Substitutions in a minibinder against a STAS/SEC14 domain protein

The target is a STAS/SEC14 domain-containing protein from Myxococcia, and the sequence shown may be just one domain of it.

Target sequence: MFIEGTDHDEGVVVWIFAGETNDDADYRAYCESITRFERMTSERKRVAVLVVDPSSPMPNARWRREIADRSRNIRPNTIFVLVGNAVARGVATAINWIRPPTYEMRTAASFLDALALAEASTGRPLPRLRELHDEARERIRARGA

Starting minibinder, 63 residues: SEVDAVLKYLRRPGTPESLKAARLFKRQVKEIDDEEDKKKFASAFLALVKDYLFGDDEDEDEE

Predicted complex (target, then binder):
Amino acid sequence: MFIEGTDHDEGVVVWIFAGETNDDADYRAYCESITRFERMTSERKRVAVLVVDPSSPMPNARWRREIADRSRNIRPNTIFVLVGNAVARGVATAINWIRPPTYEMRTAASFLDALALAEASTGRPLPRLRELHDEARERIRARGA
Amino acid sequence: SEVDAVLKYLRRPGTPESLKAARLFKRQVKEIDDEEDKKKFASAFLALVKDYLFGDDEDEDEE
Repeated sequence: MFIEGTDHDEGVVVWIFAGETNDDADYRAYCESITRFERMTSERKRVAVLVVDPSSPMPNARWRREIADRSRNIRPNTIFVLVGNAVARGVATAINWIRPPTYEMRTAASFLDALALAEASTGRPLPRLRELHDEARERIRARGA
Repeated sequence: SEVDAVLKYLRRPGTPESLKAARLFKRQVKEIDDEEDKKKFASAFLALVKDYLFGDDEDEDEE
């Protein structure tokens, strides 16, 4: 499943892929959210944190291509942090090597590490990032049975 | 092992790009402790870079 938390005024977004399966609607929602994030008009350095839970599958070739195409338009004044296990972080590193981003791209082993990287990169506290993450995790828990 | 097979595959052409890919692969595999996760990463890495580095070289066009 895919869950998004956004704060336009702060120029921050949290994306979470949770659970063991993702369908086309999940990937479409993520791609649409990337487009909305790219269109934010904030003057501040923008922050995106993508959290990939260990059980979440890799997108198929079609969705990998679509995600890559949408991500090309992310503006350079952005820090993007992927949170995942060593496999997810390694895959992200390979993708970045093939298609170097124009924006700052980092990986982290945990959300707290990603928050620290984003605060260092922007030079400001990001309490909305933590709040959005916690709210998104609550929504995921409420759906899980 | 799948890791060794991918590493050999990446080194075989000997080009600067393929040798860079091999070094990146080796570095990233070292960050992975679990053997099943190493296999998952090896398969994913090969799928991602195969078209980029080699463009289906083994299937060379017949036209």

The site centers on a largely hydrophobic target helix running from A86 to I98, with the target's M58, R64 and R99 nearby. The binder faces it with its second and third helices. All structures and binding outcomes here are computational estimates, and none has been measured. Each variant is made from the running best and compared with it, beginning with the starting design.

1. Problem: What does K20->R, in the binder's second helix, do? Solution: The modelled interaction gets weaker. Arginine keeps the positive charge and rests against the target's W97 as lysine does. New polar contacts appear elsewhere, including a salt bridge from binder D51 to target R64, so the contacts do not explain the decline.

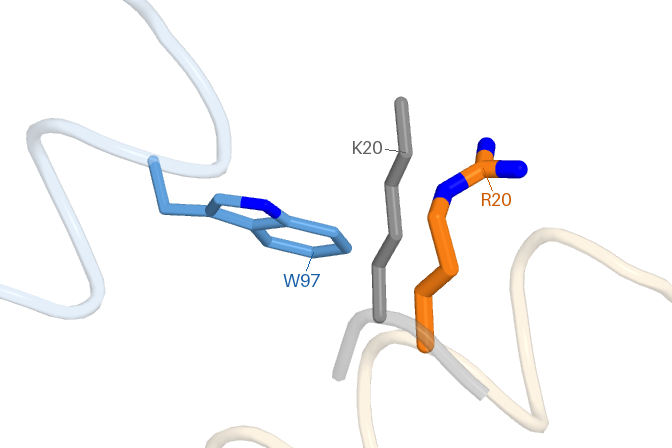
K20->R beside target W97, with the old side chain gray, the new one orange and target residues blue. These views use one predicted model apiece and draw its polar contacts as dashes; a bond that most other predictions lack is treated as absent in the text.

2. Problem: How does E62->D, in the binder's acidic tail, fare? Solution: Predicted binding is essentially unchanged. Glutamate has no lasting contact with the target, and the shorter aspartate only grazes its R65. This position probably contributes little, and the running best stays.

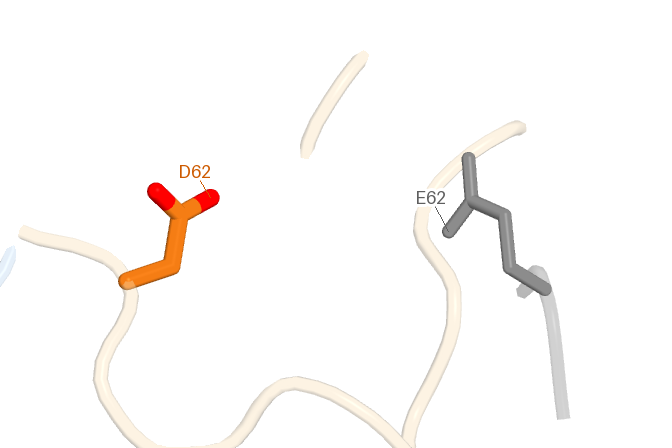
E62->D, with the old binder laid onto the new pose and no target residue close enough to draw.

3. Problem: What follows from E17->D in the second helix together with Y52->L in the third? Solution: The variant is expected to be a much weaker binder. Either acid at 17 only brushes the target's W97. Tyrosine 52 lies against target W97 and I98, whereas leucine meets I98 and R99. Losing the ring's contact with tryptophan may matter, but the two substitutions cannot be separated.

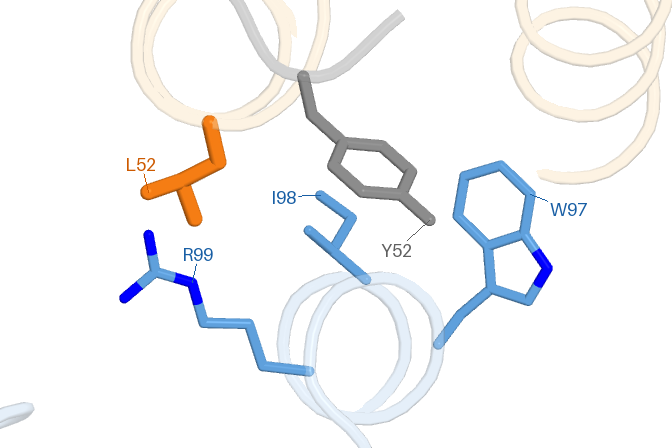
Y52->L with target W97, I98 and R99.

4. Problem: What is the effect of Q28->K in the second helix? Solution: It is predicted to be very damaging. Glutamine covers the target's G90 and T93, while lysine keeps only T93, and contacts gained by the third helix do not compensate. A positive charge plausibly suits this shallow patch poorly, especially with the target's R89 next door.

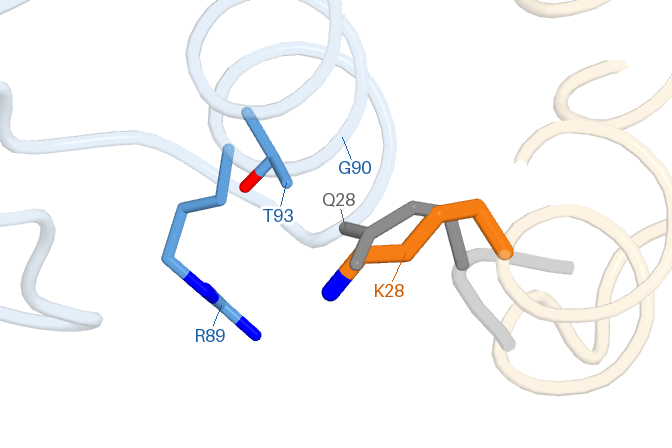
Q28->K with target R89, G90 and T93.

5. Problem: How does L53->F, late in the third helix, compare? Solution: Predicted binding is reduced. Leucine touches the target's W97, but phenylalanine finds no stable partner. Although aromatic rings can pair well with tryptophan, this one apparently does not fit where leucine does.

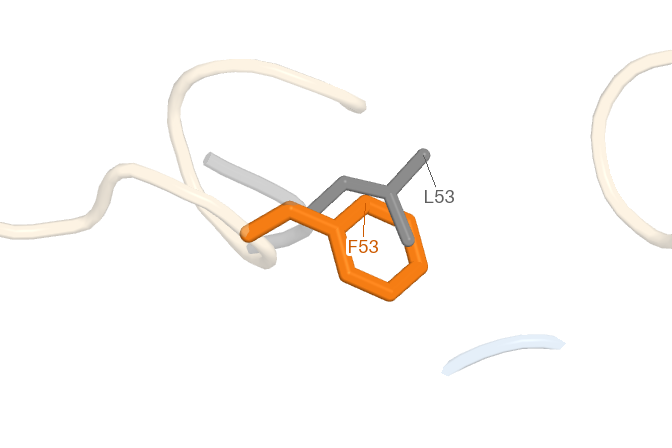
L53->F, with the old binder laid onto the new pose and no target residue near enough to show.

6. Problem: What happens with E17->N and A21->Q, both in the second helix? Solution: The modelled interaction gets much weaker. Beforehand, binder A21 sits against the target's W97 and E17 skims it. Afterwards the binder cannot be placed reliably, so no new contacts can be read. A larger polar residue at 21 might disturb the fit, but either substitution could be responsible.

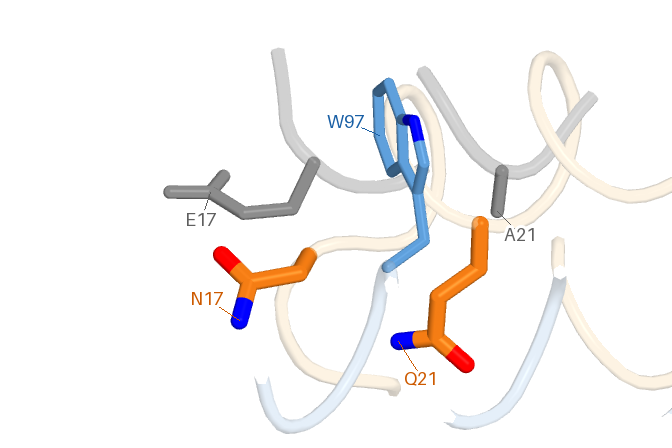
A21->Q and E17->N with target W97.

7. Problem: What does A21->L do on its own? Solution: It is predicted to be harmful. Leucine keeps alanine's contact with the target's W97 and reaches I98 too, while binder A44 and L48 gain target M58 and V91. These contacts do not account for the result, a reminder that touching more of the target need not mean fitting it better.

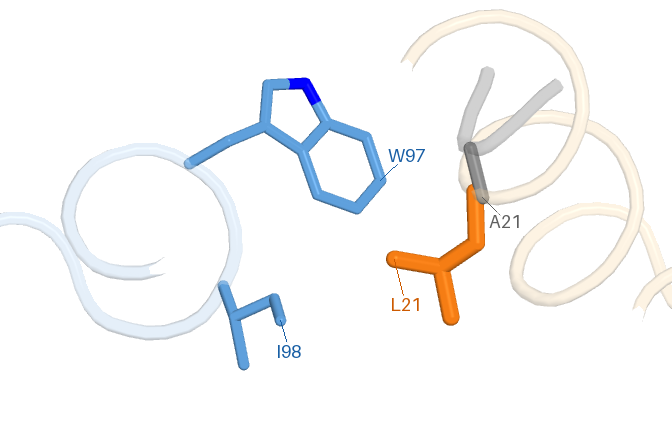
A21->L with target W97 and I98.

8. Problem: How does the binder respond to L53->H? Solution: This variant is expected to be a weaker binder. Like phenylalanine, histidine fails to hold leucine's contact with the target's W97. Since a polar ring and a nonpolar ring behave alike, shape seems more important here than polarity.

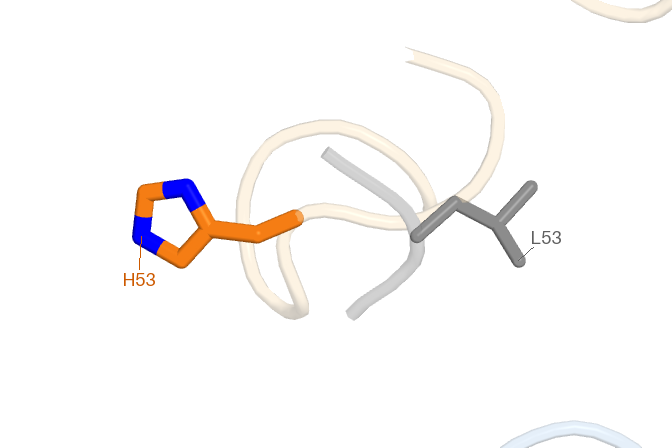
L53->H, with the old binder laid onto the new pose and no target residue within drawing range.

9. Problem: What comes of pairing L24->I in the second helix with F41->L in the third? Solution: Predicted binding is sharply reduced. Position 24 still meets the target's W97, and position 41 still meets G90 and V91, so the contacts offer no explanation. Isoleucine branches close to the backbone and leucine is smaller than phenylalanine; either could loosen the fit.

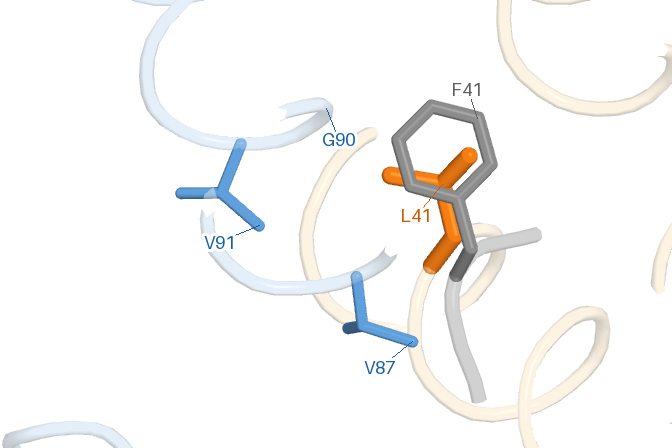
F41->L with target V87, G90 and V91.

10. Problem: What does Q28->I do? Solution: The modelled interaction gets stronger. Isoleucine covers the target's G90 and T93 as glutamine does, and binder K40 and A44 now meet target V87 and M58. Glycine leaves the helix surface exposed, and a compact nonpolar side chain probably covers it better than polar glutamine or charged lysine. This variant becomes the running best, carrying I28 forward.

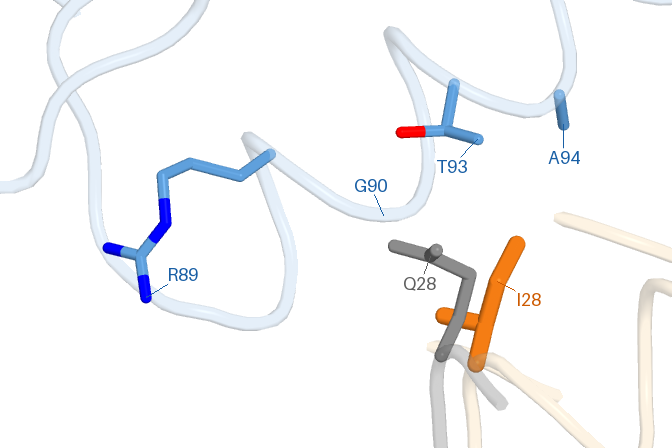
Q28->I with target R89, G90, T93 and A94.

11. Problem: How do A44->G and Y52->F, both in the third helix, fare together? Solution: The pair is predicted to be highly damaging. Glycine retains only a trace of alanine's contact with the target's M58. Phenylalanine keeps target I98 but trades W97 for A68 and R99. Glycine's tendency to destabilize helices and the altered ring contacts are both plausible causes, and neither is isolated.

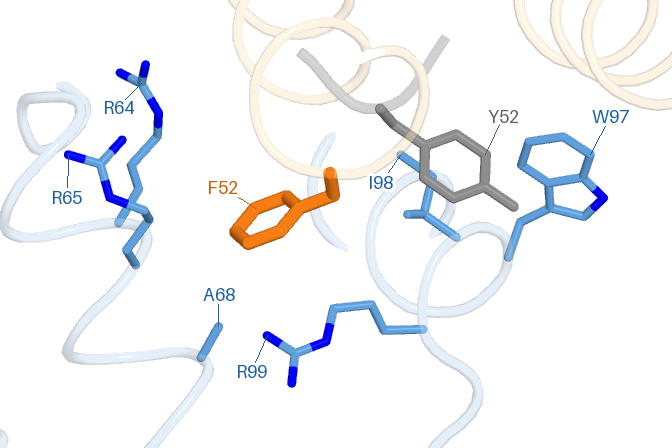
Y52->F with target residues including A68, W97, I98 and R99.

12. Problem: What is the result of A44->I? Solution: It is predicted to be tolerated, with no clear gain. Isoleucine adds the target's V91 to alanine's contact with M58, and the binder shifts its pose. There seems to be room for a larger side chain, though this hydrophobic bulk does not displace the running best.

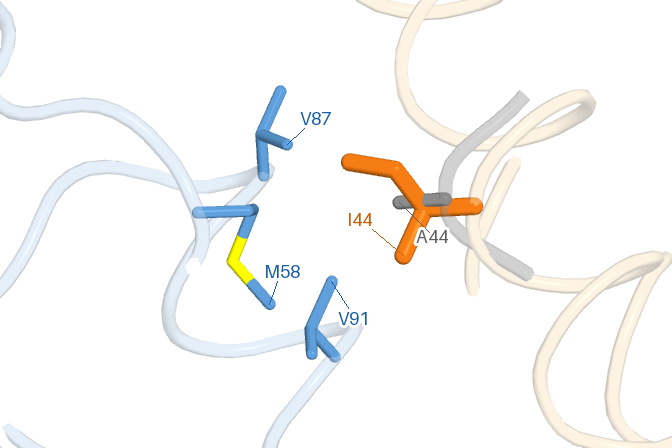
A44->I with target M58, V87 and V91.

13. Problem: How does K20->V compare? Solution: Predicted binding is reduced. In the running best, lysine only grazes the target's W97; valine makes fuller contact, and binder L53 also meets that ring. The contacts leave the loss unexplained. Valine's low helix propensity might contribute, but it cannot explain why arginine also falls short of lysine.

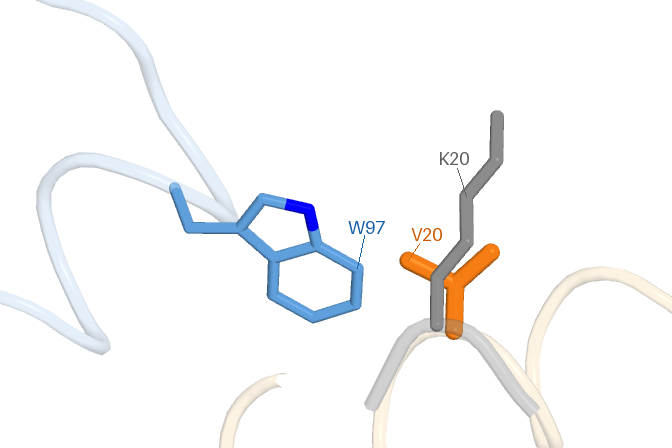
K20->V with target W97.

14. Problem: What do A47->I and V49->A, in the third helix, do together? Solution: The modelled interaction gets weaker. Isoleucine turns a glancing contact with the target's M58 and R64 into a firmer one, while alanine gives up valine's light touch on I98. Binder I32 gains target A86, but A44 loses M58. Crowding near the methionine or the smaller residue at 49 could be the cause.

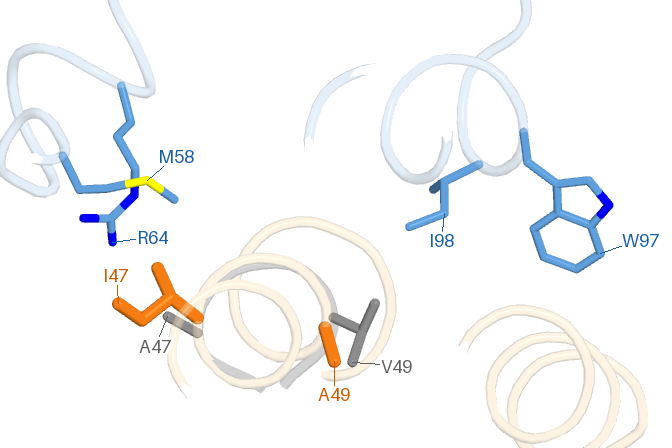
A47->I and V49->A with target M58, R64, W97 and I98.

15. Problem: What follows from L24->F in the second helix with D37->G in the third? Solution: A much weaker binder is expected. Phenylalanine extends leucine's contact with the target's W97 to T93 and A94. Glycine nearly loses aspartate's hold on target V87, and binder K40 leaves that valine as I32 arrives. An oversized ring or a loosened helix may be responsible, or both.

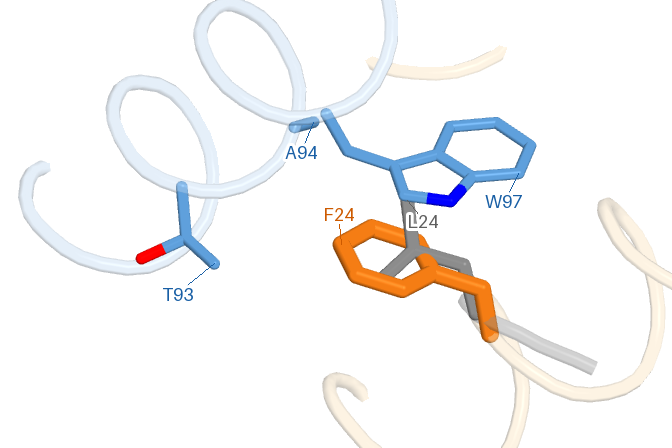
L24->F with target T93, A94 and W97.

16. Problem: What does F41->L do by itself? Solution: It is predicted to be harmless, and the running best stays. Leucine keeps the target's G90 but loses V91, while binder I32 gains target A86 and V87. This points toward L24->I as the cause of the drop in variant 9, although that variant had glutamine at 28, so the comparison is imperfect.

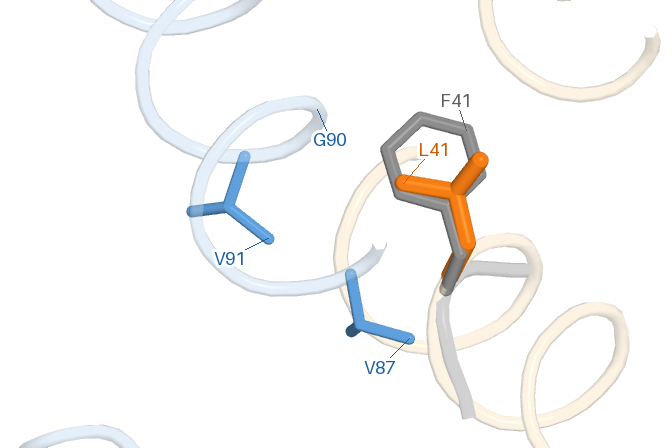
F41->L with target V87, G90 and V91.

17. Problem: What is the effect of Y52->E? Solution: Predicted binding is reduced. Glutamate keeps contact with the target's I98 and forms a salt bridge with R99, but loses tyrosine's contact with W97, which binder L53 now touches. An exposed salt bridge competes with water and may not repay the loss of a broad aromatic surface.

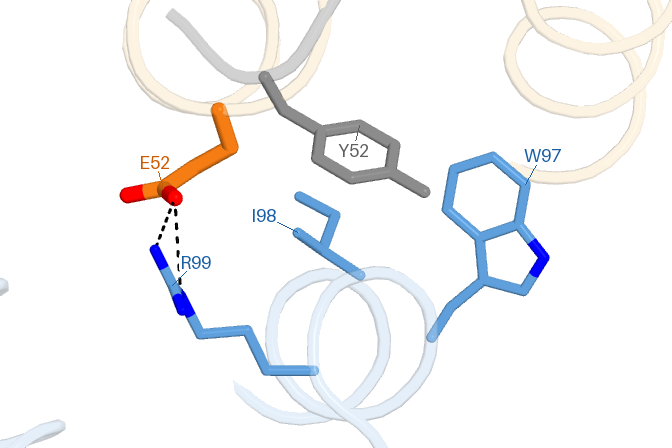
Y52->E with target W97, I98 and R99.

18. Problem: What happens when A44->R accompanies Y52->E? Solution: The variant is expected to be a stronger binder. Where alanine meets only the target's M58, arginine lies along M58 and V91 and hydrogen-bonds to the backbone of S56. E52 again trades target W97 for the R99 salt bridge, and binder L53 meets W97. Comparison with variant 17 credits the gain to arginine, at least alongside E52. Its long stem and polar tip plausibly supply both packing and an anchor that isoleucine lacks. Both substitutions enter the running best.

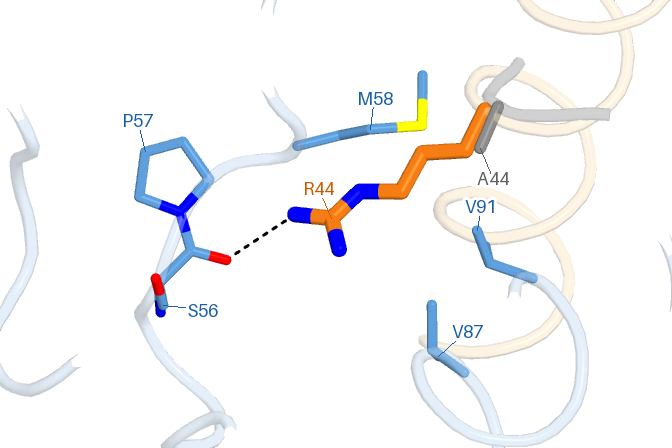
A44->R with target S56, P57, M58, V87 and V91.

19. Problem: How does A21->L fare in this background? Solution: Predicted binding is about unchanged. Leucine again adds the target's I98 to W97. Binder I28 gains target A94 and R44 gains V87, while L53 loses W97, so the changes may offset one another. The contrast with variant 7 suggests that leucine's effect depends on the rest of the interface. It is not carried forward.

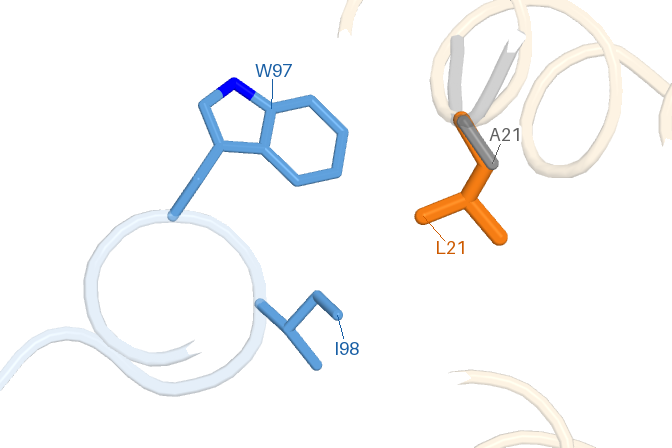
A21->L with target W97 and I98.

The best design overall is variant 18, carrying Q28->I, A44->R and Y52->E. It has a confidently modelled interface and is expected to be a much stronger binder than the starting design.

Final sequence: SEVDAVLKYLRRPGTPESLKAARLFKRIVKEIDDEEDKKKFASRFLALVKDELFGDDEDEDEE

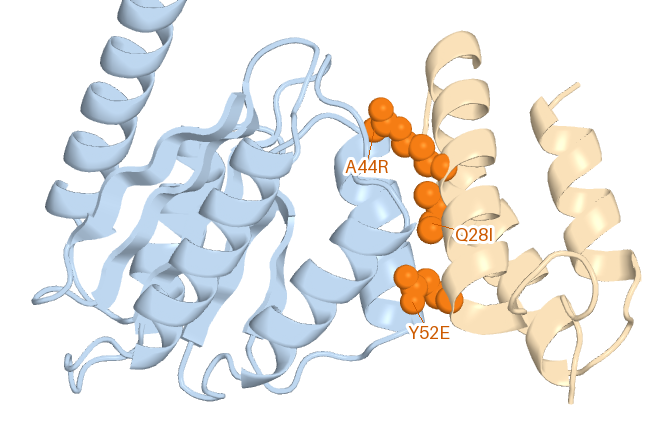
The final complex, with the target pale blue, the binder pale orange and side chains that differ from the start as orange spheres.

For this target, the predictions favor close nonpolar coverage of the main helix, with polar contacts around its edges. Binder position 28 does best with isoleucine over target G90 and T93. Binder F41, F45 and L48 cover target V91, A94 and I95, with leucine tolerated at 41, while D37 and K40 rest against target V87. Around target W97, the favored binder residues remain K20, A21, L24 and L53.

At the edges, the predictions favor arginine at binder position 44, spanning target M58 and V91 to reach the S56 backbone. Binder D51 and E52 pair with target R64 and R99. However, the D51 bridge also appears in many variants predicted to be weaker, and E52 is favored only in company with R44.

The predictions argue against lysine at binder position 28, phenylalanine or histidine at 53, and arginine or valine at 20. Replacing L24 or placing glycine at 37 or 44 also looks risky, though that evidence comes only from paired substitutions. Extra bulk near target W97 brings no predicted gain, even when it adds contacts.